Target, a nitroreductase-family deazaflavin-dependent oxidoreductase from Chloroflexota (possibly one domain of it): MTSWNEHNLGVIEQFRAKGGRDGARPLLLLTTTGAKSGRPHTTPLMYLADGDRFAVIASKGGAANHPDWYWNLVANPSVRVEVGGESFETQARVAEPEERDRLFALQAERYPFFAGYQKKVKRRIPVVVLQRRTRQSP

Starting design, a 68-residue minibinder: QSEEEKEYYRKKRKYLEEFNKLLEKELKKLGVKNGTPESDKIELELMKKFIKKNKIDFGAFFDDDDDQ

This is the structural model for those sequences.
């Protein structure tokens, strides 16, 4: 019986072996920092591209509680993204209600099972926006 | 499942139950219904305080997540 740890490690290995490009669904790897230990925790997630930003949905398959990565991200919004063969640091932001609704609707239009998840739970499923850090010019 | 993994999930369940009770109490006190934009803002602020106070370390083991 494969644990979620073994399953997700396999998904990460396959993602990296294929340069982050070879799947039916748009995936990124999100690395958050454990609030107590400071240890990195990497999770493969579907994303929506929104301009130069990436949006990820904290659906946890329609579970009642938020995913662990969302808890970690709330504690420390400096997170790492691996996508399209690149790896970079981002500043995460929990989308405000209007932006959350827009981004959620866009992703649910592409993948209707996200709307199904929202129907299962009383919580409003958060959307997190991931923006690459850019160099600042004086 | 290892004994470490079992203990992790037991502690996690306890913290989540505690948080959900705090959130329910706060929303009731403020007259705000869960599942609204207003409750999202309240929840986010409460999560930040709860994490600082308890120094919770989520993510030692993967969640089940079907968004892959």
């Amino acid at each position: 019986m494969t644990s979620w740890n073994e399953h997700n490690l396999g998904v990460i290995e396959q993602f990296r072996a294929k340069g982050g490009r070879d799947g039916a669904r748009p995936l990124l790897l999100l690395t958050t920092t454990g609030a107590k230990s400071g240890r990195p925790h990497t999770t493969p997630l579907m994303y929506l591209a929104d301009g130069d930003r990436f949006a990820v949905i904290a659906s946890k398959g329609g579970a009642a509680n938020h995913p662990d990565w969302y808890w970690n991200l709330v504690a420390n919004p400096s997170v790492r993204v691996e996508v399209g063969g690149e790896s970079f640091e981002t500043q995460a932001r929990v989308a405000e209600p209007e932006e959350r609704d827009r981004l959620f609707a866009l992703q649910a239009e592409r993948y209707p099972f996200f709307a199904g998840y929202q129907k299962k739970v009383k919580r409003r499923i958060p959307v997190v926006v991931l923006q690459r850090r850019t160099r600042q010019s004086p | 499942q290892s004994e470490e993994e079992k203990e992790y999930y037991r502690k996690k369940r306890k913290y989540l139950e505690e948080f959900n009770k705090l959130l329910e109490k706060e929303l009731k006190k403020l007259g705000v219904k869960n599942g609204t934009p207003e409750s999202d803002k309240i929840e986010l602020e409460l999560m930040k305080k709860f994490i600082k106070k308890n120094k919770i370390d989520f993510g030692a083991f993967f969640d089940d997540d079907d968004d892959q």

Two binder helices cover a target surface around Trp71 and Val74, and the second extends to target Pro97 and Arg124. The binder's acidic tail runs past target Ser37, His41, Lys60 and Trp4. All structures and effects on binding described here are model predictions, with no laboratory measurement behind them. Each variant makes swaps in the incumbent, the best binder so far, and is compared with it.

## Variant 1: position 64

The swap p.Asp64Pro replaces a tail residue resting on target Trp4. The variant ranks higher and becomes the incumbent. Proline keeps that contact, and binder Asp67 gains a hydrogen bond to the target Lys60 backbone. A nonpolar ring probably suits tryptophan better than a carboxylate does, and may stiffen the tail.

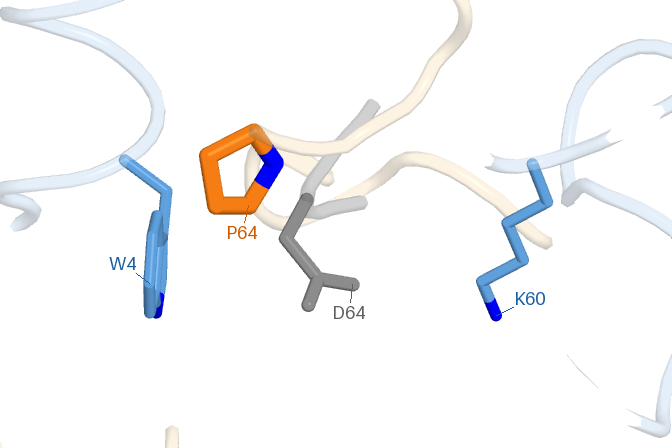
p.Asp64Pro with target Trp4 and Lys60; close-ups show old side chains gray, new ones orange and target residues blue. The close-ups each come from a single predicted structure, whose polar contacts are dashed; only those that persist from model to model count as bonds in the text.

## Variant 2: positions 58 and 62

In p.Phe58His + p.Phe62Asn, Phe58 starts against target Asp68 and Trp71, and Phe62 against target Trp4 and Asn8. Computed binding is about level, so the incumbent stays. His58 preserves the packing, plausibly because it is also a flat ring. Asn62 makes only a backbone hydrogen bond to target Asn5, suggesting that phenylalanine is dispensable there.

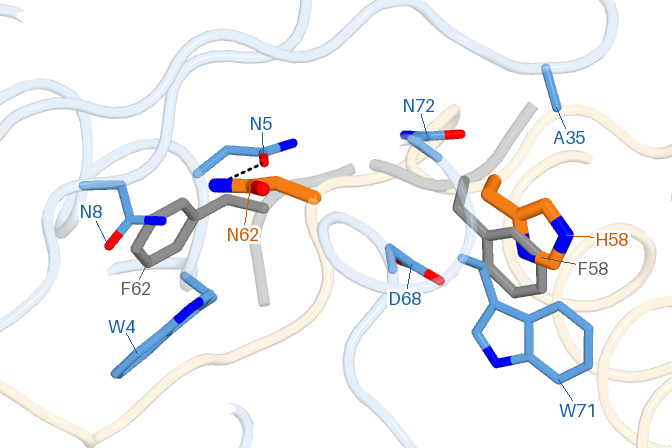
p.Phe58His + p.Phe62Asn with target Trp4, Asn5, Asn8, Asp68 and Trp71.

## Variant 3: position 20

The swap p.Asn20His alters a first-helix residue that hydrogen-bonds to target Asn65. Computed binding goes down. Histidine retains the bond, while binder Tyr15 loses contact with target Trp71. The larger ring may nudge the helix, but the cause is uncertain.

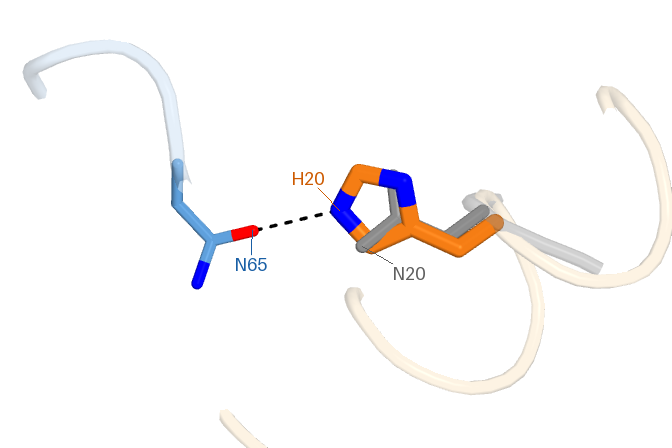
p.Asn20His with target Asn65.

## Variant 4: positions 9 and 57

In p.Tyr9Ala + p.Asp57Lys, Tyr9 has no lasting target contact, whereas Asp57 hydrogen-bonds to target Ser37 and the backbone from Ala35 to Ser37. The pair ranks lower. Ala9 stays out of contact, and Lys57 only grazes that loop. Lysine cannot accept hydrogen bonds as a carboxylate does, a likely cost, though Ala9 could also affect the fold.

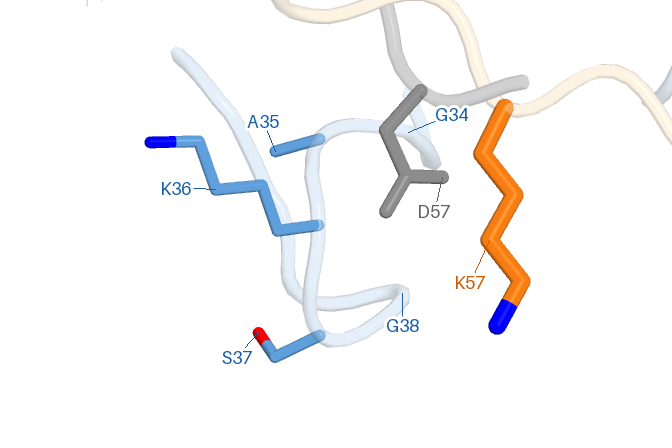
p.Asp57Lys with the target segment from Gly34 to Gly38.

## Variant 5: position 63

With p.Asp63Trp, the tail gives up an aspartate that forms a salt bridge with target Lys60 and lies near target Asp68. The change is computed to be strongly unfavorable. Tryptophan merely brushes target Trp4, and binder Asp67 loses its backbone bond to target Met46. The lost charge pairing and added bulk probably unsettle the tail.

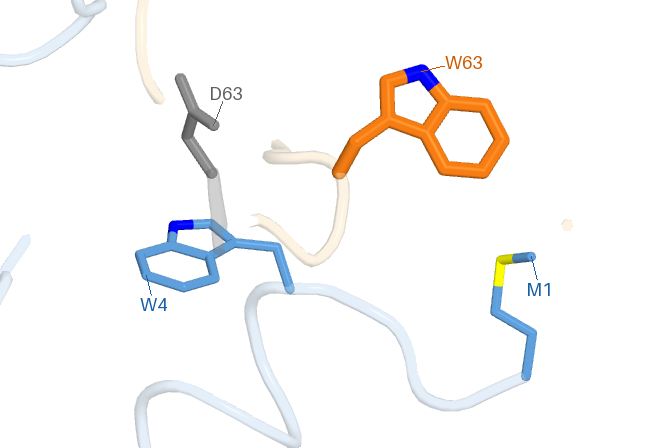
p.Asp63Trp with target Met1 and Trp4, the old binder overlaid on the new pose.

## Variant 6: position 37

The swap p.Pro37Asp affects a second-helix residue packed against target Pro97 and Arg124. It ranks far lower. Aspartate finds no stable partner, and binder Lys41 also leaves target Pro97. Despite the arginine's charge, this spot appears to need proline's compact, rigid ring.

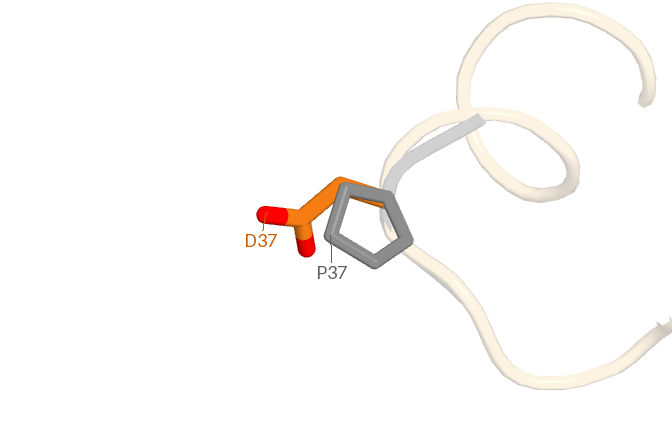
p.Pro37Asp, the old binder overlaid on the new pose, with no target residue near enough to draw.

## Variant 7: positions 1 and 62

The variant p.Gln1Met + p.Phe62Pro changes a terminus without steady contacts and the ring lying on target Trp4 and Asn8. Its rank is essentially unchanged, and the incumbent remains. Met1 stays free, Pro62 meets target His7, and binder Pro64 leaves target Trp4. Position 62 again appears tolerant.

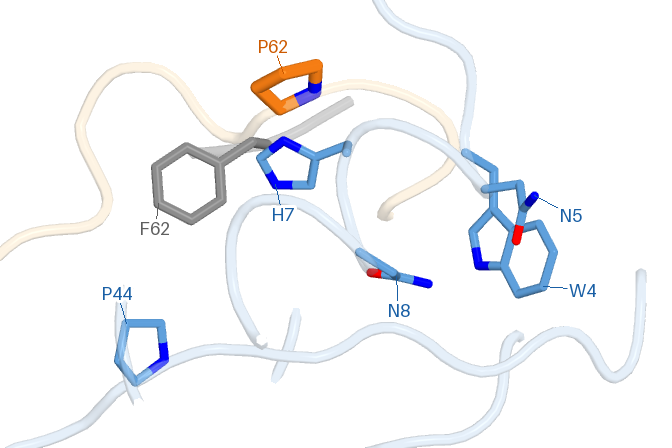
p.Phe62Pro with target Trp4, Asn5, His7, Asn8 and Pro44.

## Variant 8: position 66

In p.Asp66Ser, the original aspartate makes only glancing contact with target Lys60. Computed binding falls sharply. Serine sits just as loosely, while binder Tyr15, Lys41 and Glu43 lose packing on target Trp71, Pro97 and His66, respectively. Local contacts do not explain so large a drop, though longer-range attraction to the lysine may matter.

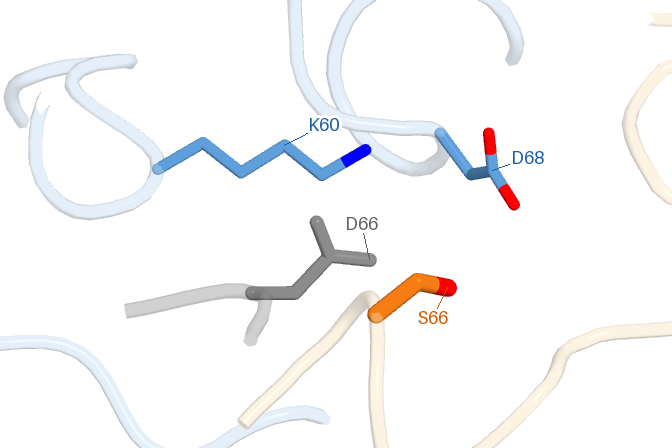
p.Asp66Ser with target Lys60 and Asp68, the old binder overlaid on the new pose.

## Variant 9: positions 60 and 67

Before p.Ala60Lys + p.Asp67Tyr, the Ala60 backbone bonds to target Asn5, and Asp67 hydrogen-bonds to target Met46 and Ser59 through Gly61. The pair is computed to be favorable and becomes the incumbent. The new lysine hardly reaches target His41, while Tyr67 lies on target Thr43 and Pro44. Binder Asp66 now forms a salt bridge with target Lys60 and bonds to the target Asp68 backbone, although binder Asp57 loses its bonds to the target backbone. The rearranged tail probably accounts for the gain, but neither swap is isolated.

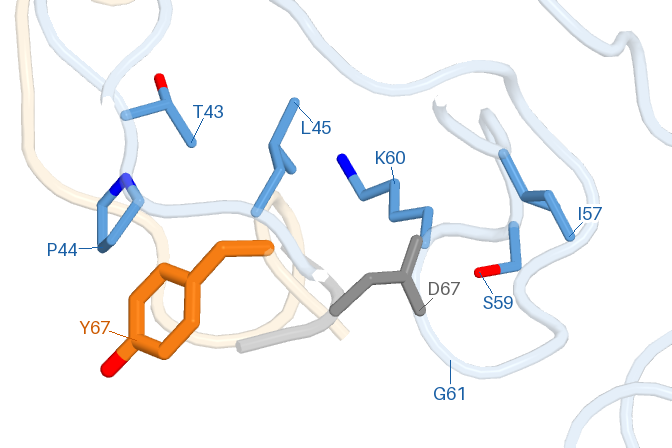
p.Asp67Tyr with target Thr43, Pro44, Ser59, Lys60 and Gly61.

## Variant 10: positions 51 and 66

In p.Ile51Leu + p.Asp66Ser, Ile51 starts on target Trp71, Val74 and Ala75, and Asp66 engages target Lys60 and Pro67 through Trp69. This variant ranks much lower, and the model cannot place it reliably. Since Ser66 was already costly alone, removing the carboxylate is the likelier cause, and leucine's effect is unresolved.

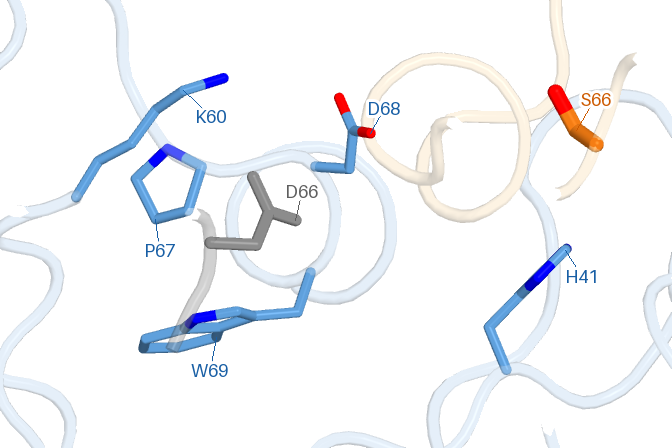
p.Asp66Ser with target Lys60, Pro67, Asp68 and Trp69, the variant overlaid on the earlier pose.

## Variant 11: positions 44, 50 and 66

The swaps p.Leu44Ile + p.Phe50His + p.Asp66Ile replace residues touching, respectively, target Val74 and Val94, target Trp71, and target Lys60 with Pro67 through Trp69. Computed binding declines. Ile44 barely reaches the valines, His50 disengages, and Ile66 moves to target Asn8. Looser packing and the missing salt bridge could both contribute.

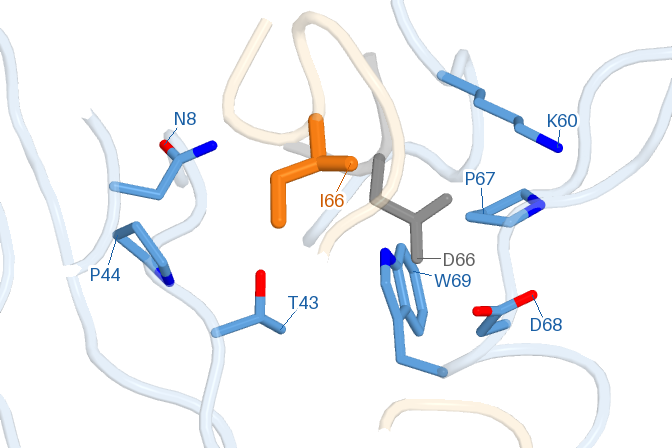
p.Asp66Ile with target Asn8, Lys60, Pro67, Asp68 and Trp69.

## Variant 12: positions 19, 40 and 43

In p.Phe19Tyr + p.Asp40Met + p.Glu43Asn, Phe19 initially packs on target Trp71, Asp40 forms a salt bridge with target Arg124, and Glu43 hydrogen-bonds to target His66. The set is computed to be highly unfavorable. The binder shifts, leaving none of the new residues in steady contact. Removing acids from their partners and adding a hydroxyl to a nonpolar contact are plausible causes that cannot be separated.

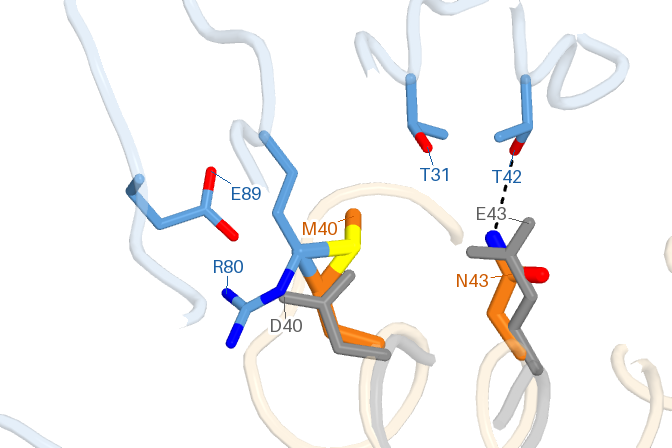
p.Asp40Met + p.Glu43Asn with target Thr31, Thr42, Arg80 and Glu89, the old binder overlaid on the new pose.

## Variant 13: positions 55, 58 and 67

The variant p.Lys55Asn + p.Phe58Pro + p.Tyr67Asp alters residues lying, in order, on target Lys36, on target Asp68 and Trp71, and on target Thr43 and Pro44. It ranks far below the incumbent. Asn55 still touches target Lys36, Pro58 loses the packing on target Asp68, and Asp67 bonds to the target Gly61 backbone. Binder Asp66 also loses its salt bridge, so the tail may depend on one or both aromatic rings for its placement.

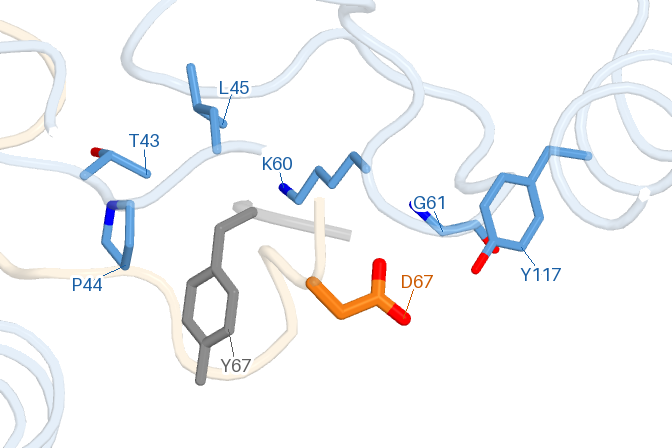
p.Tyr67Asp with target Thr43, Pro44, Lys60 and Gly61.

## Variant 14: positions 20, 43 and 50

In p.Asn20His + p.Glu43Asp + p.Phe50Val, the old residues hydrogen-bond to target Asn65, hydrogen-bond to target His66, and pack on target Trp71, respectively. Computed binding goes up, making this the incumbent. Those interactions survive, binder Gly35 gains a backbone bond to target Lys122, and binder Asp40 reaches target Pro97. The shorter side chains may let the second helix settle closer. His20 was unfavorable alone in an earlier incumbent, so it may be merely tolerated here.

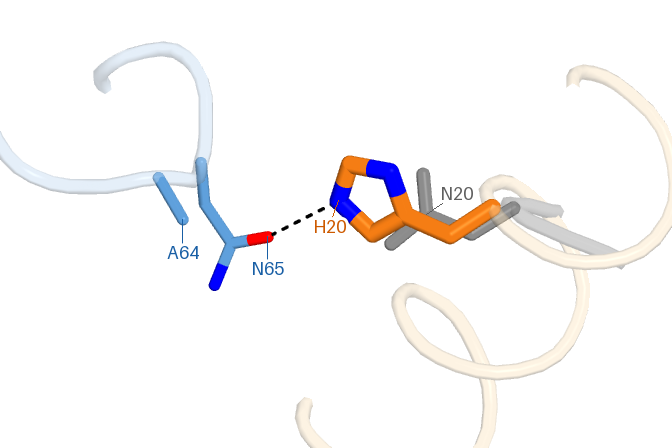
p.Asn20His with target Ala64 and Asn65.

## Variant 15: positions 44 and 58

With p.Leu44Ile + p.Phe58Asp, the binder changes its contacts on target Val74 and Val94 and on target Asp68 and Trp71. Computed binding drops steeply. Ile44 retains only target Val94, and Asp58 just skims target Asn72. Replacing a ring with an acid beside target Asp68 probably costs packing and adds repulsion, though isoleucine may share responsibility.

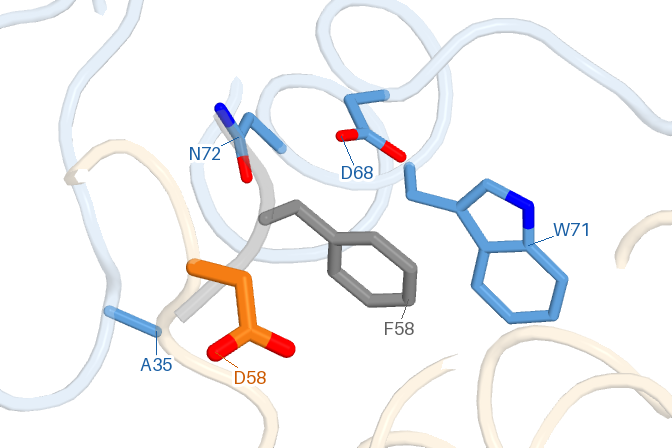
p.Phe58Asp with target Ala35, Asp68, Trp71 and Asn72.

## Variant 16: position 37

The swap p.Pro37Tyr replaces the proline seated on target Pro97 and Arg124. The variant ranks much lower, with no dependable pose. As both an acid and a large aromatic fare poorly here, proline's shape or backbone constraint probably matters.

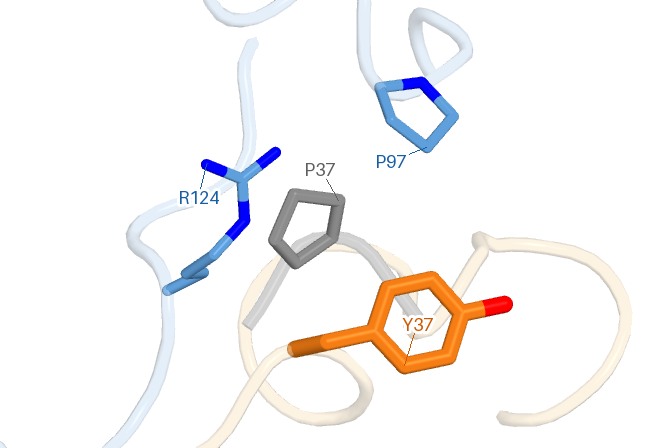
p.Pro37Tyr with target Pro97 and Arg124, the variant overlaid on the earlier pose.

## Final design and target preferences

The best design is variant 14, carrying p.Asn20His + p.Glu43Asp + p.Phe50Val + p.Ala60Lys + p.Asp64Pro + p.Asp67Tyr. It ranks far above the start, with a confidently predicted interface.

Final sequence: QSEEEKEYYRKKRKYLEEFHKLLEKELKKLGVKNGTPESDKIDLELMKKVIKKNKIDFGKFFDPDDYQ

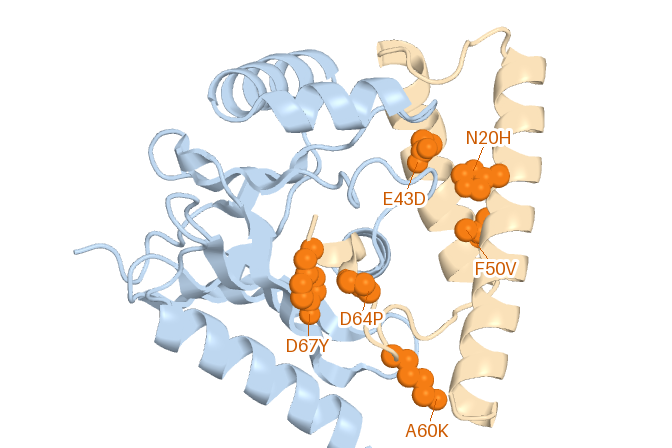
The final complex, with the target pale blue, the binder pale orange and side chains differing from the start as orange spheres.

The predictions favor nonpolar cover over target Trp71 and Val74, supplied by binder Tyr15, Leu16, Phe19, Leu44, Met47, Val50 and Ile51, although none is tested alone. A flat ring appears to suit binder position 58. Proline is preferred at 37, against target Pro97 and Arg124, and over aspartate at 64.

Around this core, the predictions favor well-placed acids. Single swaps support binder Asp63 and Asp66 near target Lys60. Combined swaps suggest keeping binder Asp40 at target Arg124, an acid at 43 for target His66, and Asp57 at target Ser37. They also support binder Tyr67 on target Thr43 and Pro44, while position 62 tolerates varied side chains.

The predictions argue against replacing binder Pro37 or neutralizing Asp63 or Asp66 and, less directly, against isoleucine at 44, lysine at 57, and proline or aspartate at 58.